Designing a minibinder for ribosomal protein uS17

The target is bacterial uS17, an RNA-binding protein of the small ribosomal subunit.

Target sequence: MKKLKGTIVSDKMEKTRVVEISRLKKHSLYKKFIKVTRRFKAHDEKNEYKTGDEVIIEETRPISKDKRWKIVEKTKENKASEANETNEANEASEANEAIS

Starting minibinder, 79 residues: DDDFGEYSREEYLEMGYYLLNGLREVRRKMPTPYVDRKFNALQIAIRFTEAGLMSAEEYENMMVLMVKIFDIIVAFRNQ

Predicted complex (target, then binder):
């Protein structure tokens, strides 16, 4: 089934989250890229995902007229990546500056 | 039926090279750790794409990265 990554922009609905997903698309008339953004309603049975979370959604059988996606997990980058990514990036940047 | 479908390896490379070129300008004029991280991550993703080593999940991760880089470039150019 199709999986997409996005960011939760609303958690106000019971068992439903609004997930915003952006992709790059090549403009048909010009050699440049544009950002295309869509919002998807995704099922969150346990109300465990909140606004700001980066999540993976998976296409499912329609749960309702406009809800055919479910949240399957938080992405690695949203849970642990801030600390680990910052440490690794700082080390790389520090080494580059020392050499220059 | 939608713009959220699959792109080919060649399309990912085209997007990657376009963004890397734009981000090189940003990095040169505004060299922050955040920009450096995105630049390095994009270079790695392009290398893996060139080598045919990307999974579907890794392409999705690359798309998220490319959108973030696109936003950086747009923000820089609008200053």
């Amino acid at each position: 089934m199709k999986k997409l990554k996005g960011t939760i922009v609303s958690d106000k609905m019971e068992k439903t989250r609004v997930v915003e997903i952006s992709r790059l698309k090549k403009h048909s008339l010009y050699k440049k890229f544009i950002k295309v953004t869509r919002r998807f309603k995704a099922h969150d049975e346990k109300n465990e995902y909140k606004t700001g979370d980066e999540v993976i959604i998976e296409e499912t059988r329609p749960i309702s007229k406009d809800k055919r996606w479910k949240i399957v997990e938080k992405t690695k980058e949203n849970k642990a990546s801030e600390a680990n990514e910052t440490n690794e990036a700082n080390e790389a940047s520090e080494a580059n500056e020392a050499i220059s | 039926d939608d713009d959220f479908g699959e792109y080919s390896r060649e399309e990912y490379l085209e997007m990657g090279y376009y963004l890397l070129n734009g981000l090189r300008e940003v990095r040169r004029k505004m060299p922050t750790p955040y920009v450096d991280r995105k630049f390095n991550a994009l270079q790695i993703a392009i290398r893996f794409t060139e080598a045919g080593l990307m999974s579907a999940e890794e392409y999705e991760n690359m798309m998220v990265l490319m959108v973030k880089i696109f936003d950086i470039i747009v923000a820089f150019r609008n200053q």

The starting site lies mainly on the target's strands, where basic residues such as K5, R23 and K35 surround the hydrophobic L24 and F33. All structures and binding changes here come from computer prediction, not laboratory measurement. Each mutant is compared with the parent, the best design so far. Replaced residues are always the binder's, and the residues they touch are the target's.

What happens with D to E at position 3, F to M at 4 and D to N at 71? D3 and D71 form salt bridges with K25 and K35, while F4 lies against I21, R23, V36 and R38.

Prediction: The mutant ranks worse. M4 stays in roughly the same patch, but E3 only grazes K25, and N71 holds K35 by a hydrogen bond. Losing the salt bridges or the aromatic ring could be responsible.

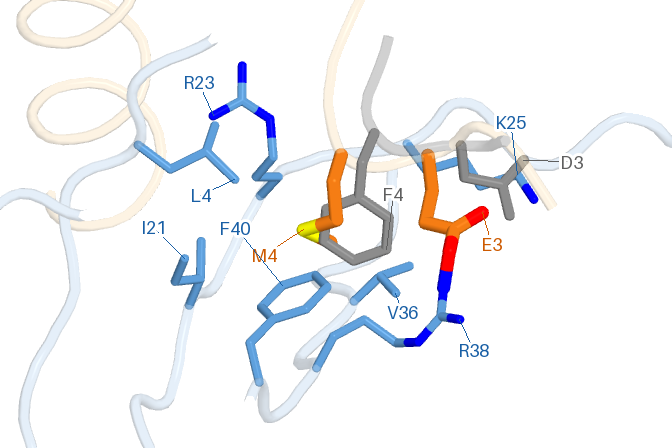
F to M at 4 and D to E at 3 near target R23, K25 and R38, with old side chains gray, new ones orange and target residues blue. In every panel, a dashed line is a polar contact in that particular model; some don't hold up in repeat predictions, and the text doesn't count them.

What about Y to F at position 7, P to V at 33 and D to N at 36? Loop residue Y7 hydrogen-bonds to the backbone of L24; the others, in helix 2, have no lasting contact.

Prediction: Modelled affinity is about the same. F7 lacks the hydroxyl and merely brushes R23 and L24, V33 grazes E91, and N36 stays clear. The hydrogen bond seems dispensable.

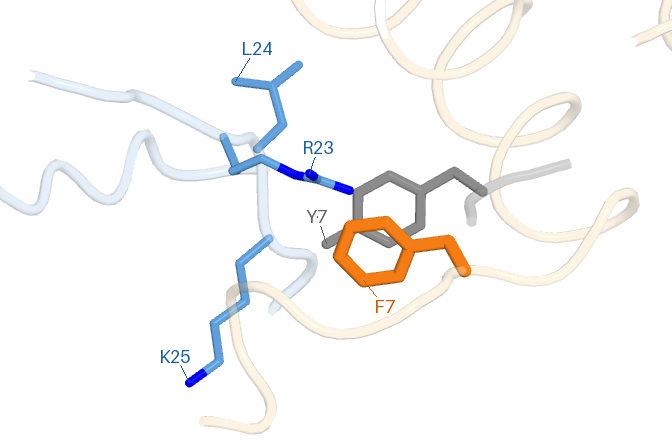
Y to F at 7 beside target R23, L24 and K25.

Does D to E at position 36 matter? D36 has no regular partner on the target.

Prediction: The rank hardly moves. The longer acid makes no lasting contact either, which probably explains why.

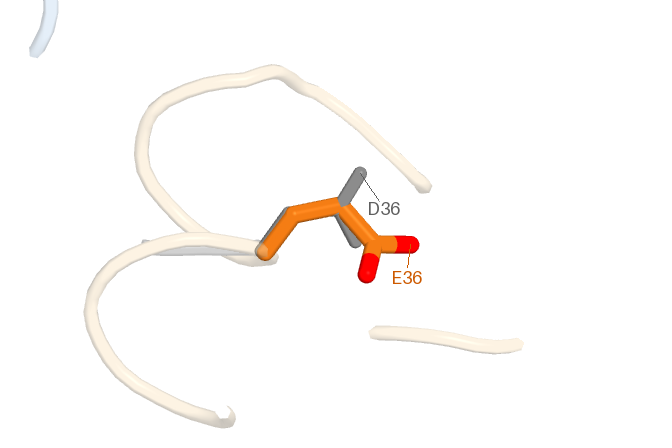
D to E at 36, with the old binder overlaid on the new pose and no target residue near enough to draw.

How do Y to D at position 34, E to D at 58 and F to H at 70 fare? Only F70, in helix 3, is engaged, resting on L24, F33, I34 and K35.

Prediction: The mutant is about as likely to bind, by the model. The pose shifts, and H70 keeps L24 while hydrogen-bonding to the backbone of F33, perhaps offsetting lost packing. D34 and D58 remain unengaged.

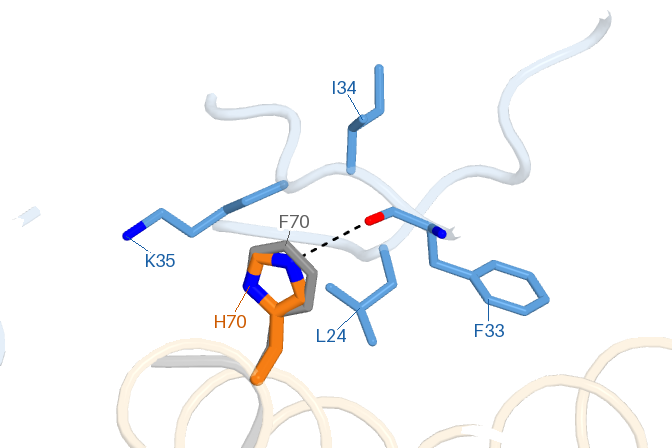
F to H at 70 near target L24 and F33, with the old binder overlaid on the new pose.

What follows from Y to F at position 7, R to Q at 37 and E to Q at 60? Y7 bonds to L24, R37 is free, and E60, in helix 3, touches L4 and bonds to the backbone of K5.

Prediction: The modelled interface is no better or worse. In a shifted pose, F7 leans on R23, Q37 grazes E88, and Q60 only skims K3, L4 and K5. Binder E57 nears the like-charged target E73. These contacts do not explain the even result.

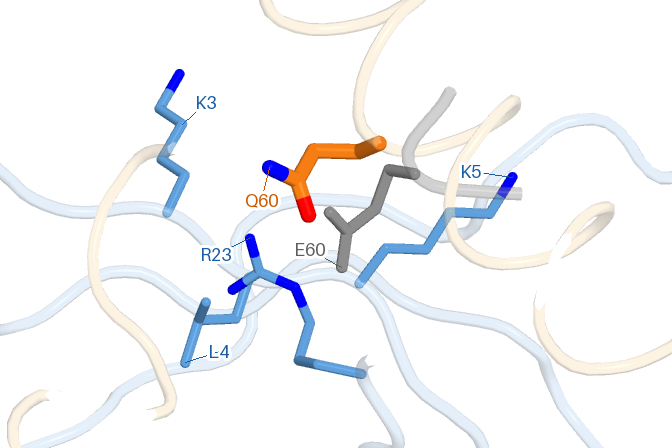
E to Q at 60 beside target K3, L4, K5 and R23.

What does F to L at position 70 do alone? The ring covers L24, F33, I34 and K35.

Prediction: Computed affinity holds level. L70 keeps all but F33, and as the pose adjusts, binder M66 reaches L24. A smaller hydrophobic side chain apparently suffices.

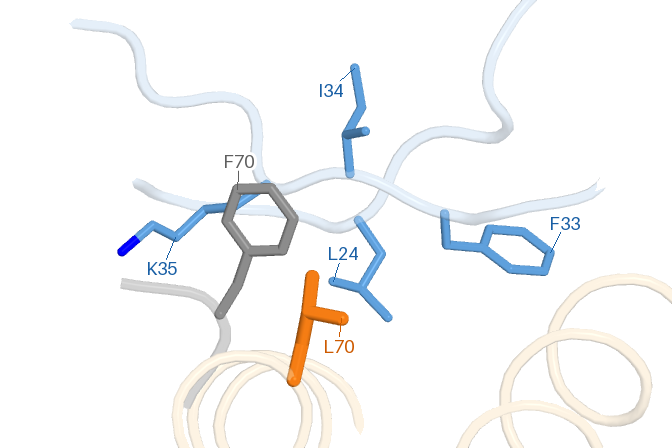
F to L at 70 against target L24, F33, I34 and K35.

And R to M at position 37? This helix 2 arginine has no consistent contact.

Prediction: The mutant ranks alongside the parent. M37 also stays off the target, so the charge here probably matters little.

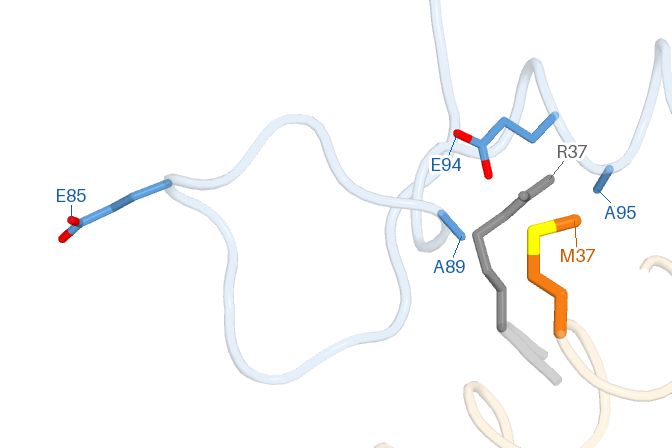
R to M at 37, with target E85, A89, E94 and A95.

What comes of D to P at position 3? D3, in the opening loop, packs against K25 and forms a salt bridge with it.

Prediction: The mutant is predicted to bind better and becomes the parent. P3 gives up the salt bridge but still touches K25, and its backbone hydrogen-bonds to R23. Proline restricts the backbone and may steady the loop against the target's strand.

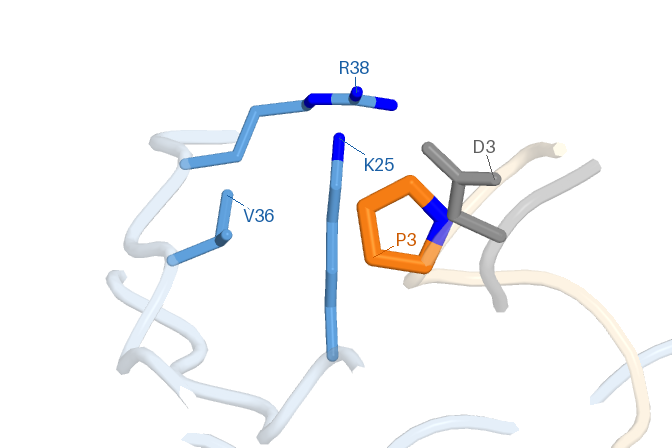
D to P at 3 near target K25, V36 and R38.

What about R to K at position 37, E to L at 58 and M to F at 62? R37 just brushes E88, while E58 and M62 in helix 3 have no lasting partners.

Prediction: The modelled interface improves, and all three replacements are carried forward. The pose shifts to engage the target's C-terminal helix: L58 packs against A95 and N96, and F62 grazes I99, while K37 is free. Binder A45, F48 and E57 also reach I99, A95 and N96, respectively. This added, largely hydrophobic surface may explain the gain, but no single replacement can be credited.

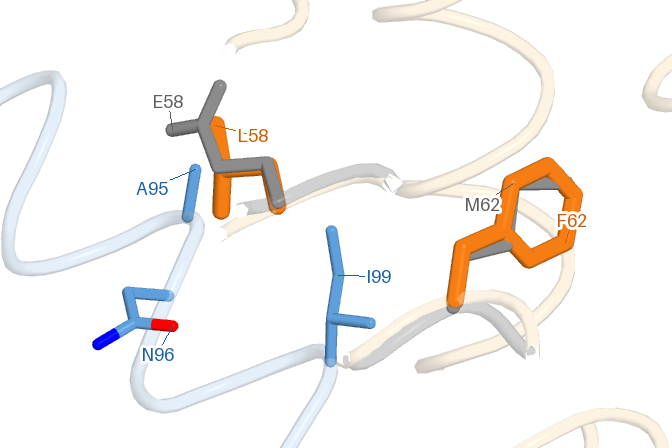
E to L at 58 and M to F at 62 near target A95, N96 and I99, with the old binder overlaid on the new pose.

How does V to A at position 67 fare? V67, in helix 3, nestles among S22, R23, L24 and K35.

Prediction: Predicted affinity is lower. A67 retains only S22. Binder I44, M66 and D71 gain packing elsewhere, but alanine probably leaves the middle of the site underfilled.

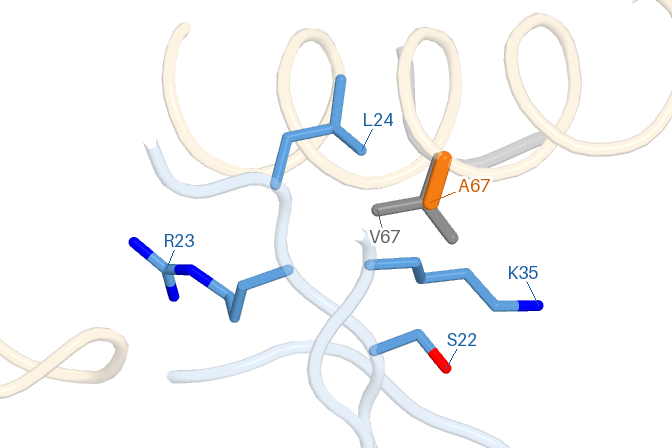
V to A at 67 among target S22, R23, L24 and K35.

What happens with E to L at position 60? In this parent, E60 touches L4 and K5, bonds to the backbone of K5 and forms a salt bridge with R23.

Prediction: The mutant is more likely to bind, by the model, and takes over as parent. L60 packs against K3, L4, K5 and I56. The binder's loop also resettles, D2 pairing with R38 and P3 returning to R23 and K25. Since glutamine brought no gain in an earlier combination, hydrophobic packing is a likelier cause than charge removal alone.

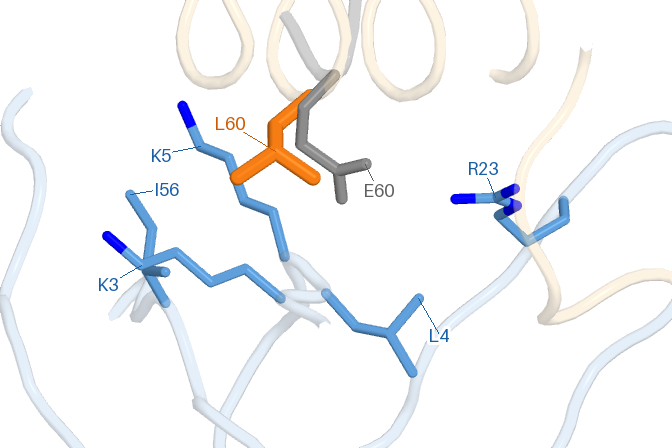
E to L at 60 beside target K3, L4, K5 and I56.

Does F to M at position 70 make a difference? F70 still rests on L24, F33, I34 and K35.

Prediction: The rank is essentially unchanged. M70 touches L24 and F33. Every side chain tried here keeps L24, which may be the contact that counts.

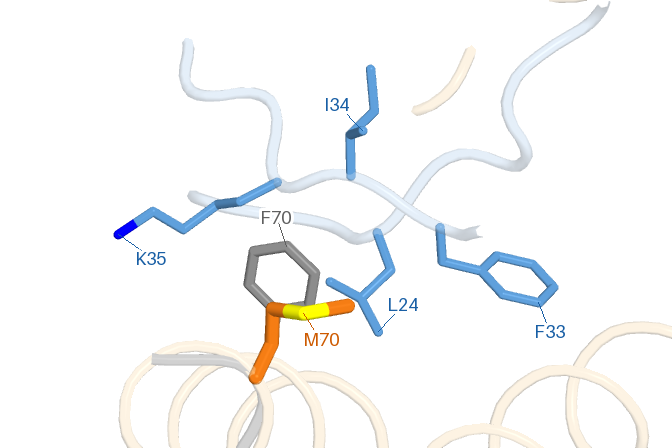
F to M at 70 with target L24, F33, I34 and K35.

What about L to G at position 58? L58 lies against A95 and N96.

Prediction: The mutant is predicted to bind about as well. The pose moves, G58 only skims A98, and binder A45, F48 and N61 lose contacts with the C-terminal helix. Why this costs so little is unclear, but it cautions against crediting L58 with the earlier gain.

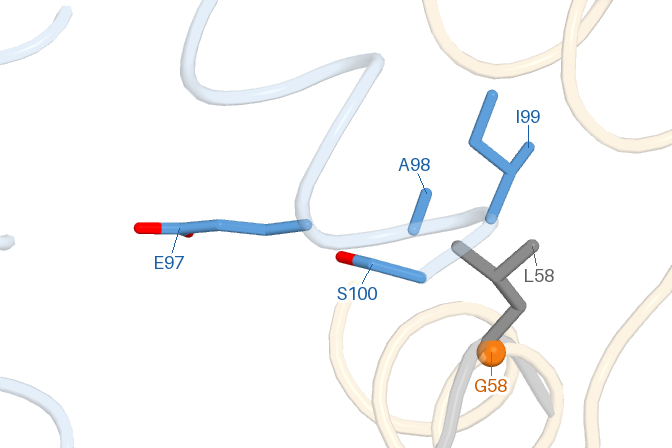
L to G at 58 near target A98 and I99, with the old binder overlaid on the new pose.

What does D to R at position 71 do? D71, in helix 3, forms a salt bridge with K35.

Prediction: Modelled affinity stays much the same, although R71 puts a positive charge near K35. Both side chains are flexible and may let water screen the repulsion. The salt bridge appears optional.

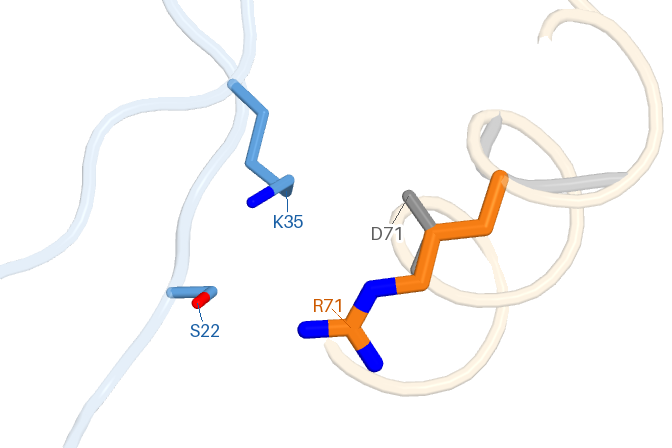
D to R at 71 near target S22 and K35, with the old binder overlaid on the new pose.

And N to T at position 61? N61, in helix 3, hydrogen-bonds to K5 and N96 and touches I99.

Prediction: The modelled interface deteriorates. T61 keeps only K5, and the pose shifts, costing binder P3 its contact with K25 and binder F4 those with K2 and L4. Threonine may be too short to link strand and helix, though the N96 bond was lost harmlessly before, so the disturbed loop may matter too.

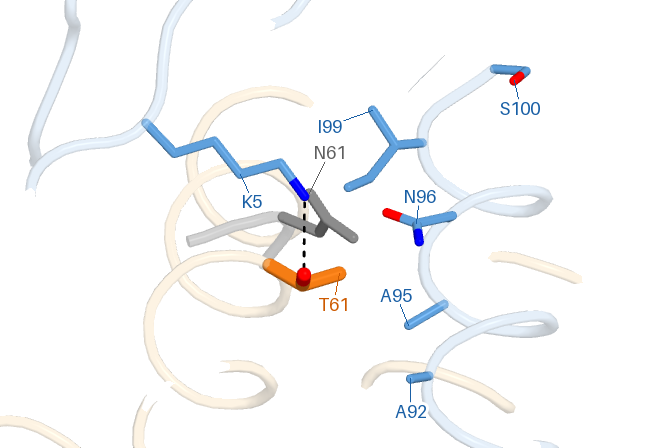
N to T at 61 between target K5, N96 and I99.

What follows from G to W at position 5, N to T at 61 and D to Q at 71? The backbone of loop residue G5 bonds to R23, N61 meets K5, N96 and I99, and D71 pairs with K35.

Prediction: The mutant ranks far worse. In a changed pose, W5 lies on K2, L4 and F40, T61 bonds to E91, and Q71 merely packs against K35. Binder F4 and Y7 gain bonds to R23, but binder P3 loses R23, K25 and V36. The bulky tryptophan may displace the loop, although threonine is already unfavorable alone and the effects cannot be separated.

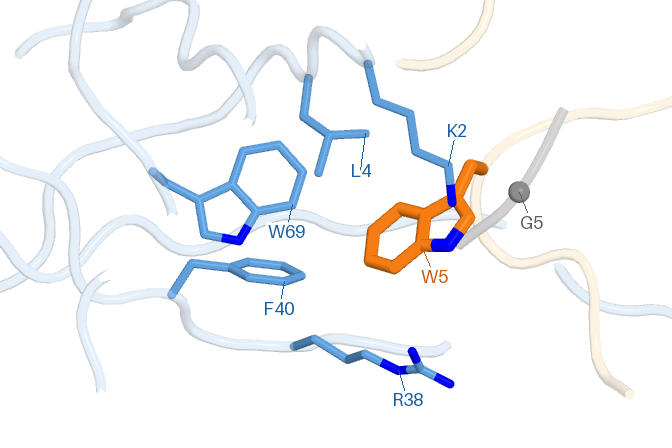
G to W at 5 near target K2, L4, R38 and F40.

The best design overall carries P3, K37, L58, L60 and F62. It ranks far better than the start, with a confidently predicted interface.

Final sequence: DDPFGEYSREEYLEMGYYLLNGLREVRRKMPTPYVDKKFNALQIAIRFTEAGLMSAELYLNFMVLMVKIFDIIVAFRNQ

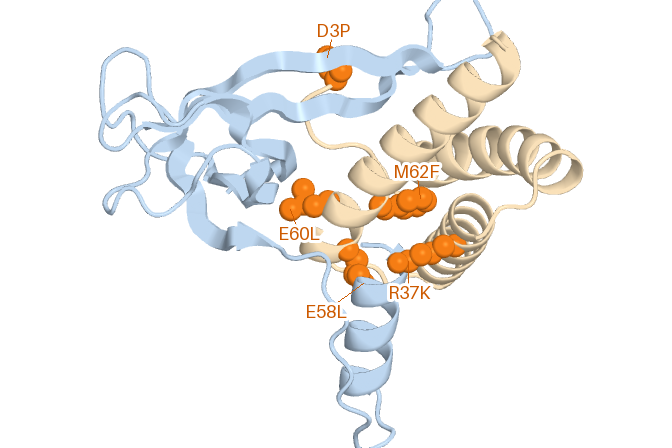
The final complex, with the target pale blue, the binder pale orange and side chains that differ from the start as orange spheres.

The predictions favor close packing over extra salt bridges on this basic target. In the binder's loop they favor proline at 3, with F4 retained over target I21, V36 and R38 and G5 beside R23. Binder M15, Y18 and L19, never varied, cover target L24 and F33.

Helix 3 does best with hydrophobic leucine at 60 against target L4 and I56, polar asparagine at 61 reaching target K5 and N96, and valine at 67 filling the center. Position 70 accepts several sizeable side chains that reach target L24, and 71 tolerates either charge. Hydrophobic contact with target A95 and I99 may help, though L58 is dispensable. The predictions argue against alanine at 67, threonine at 61 and, less certainly, bulk at 5 or loss of the ring at 4.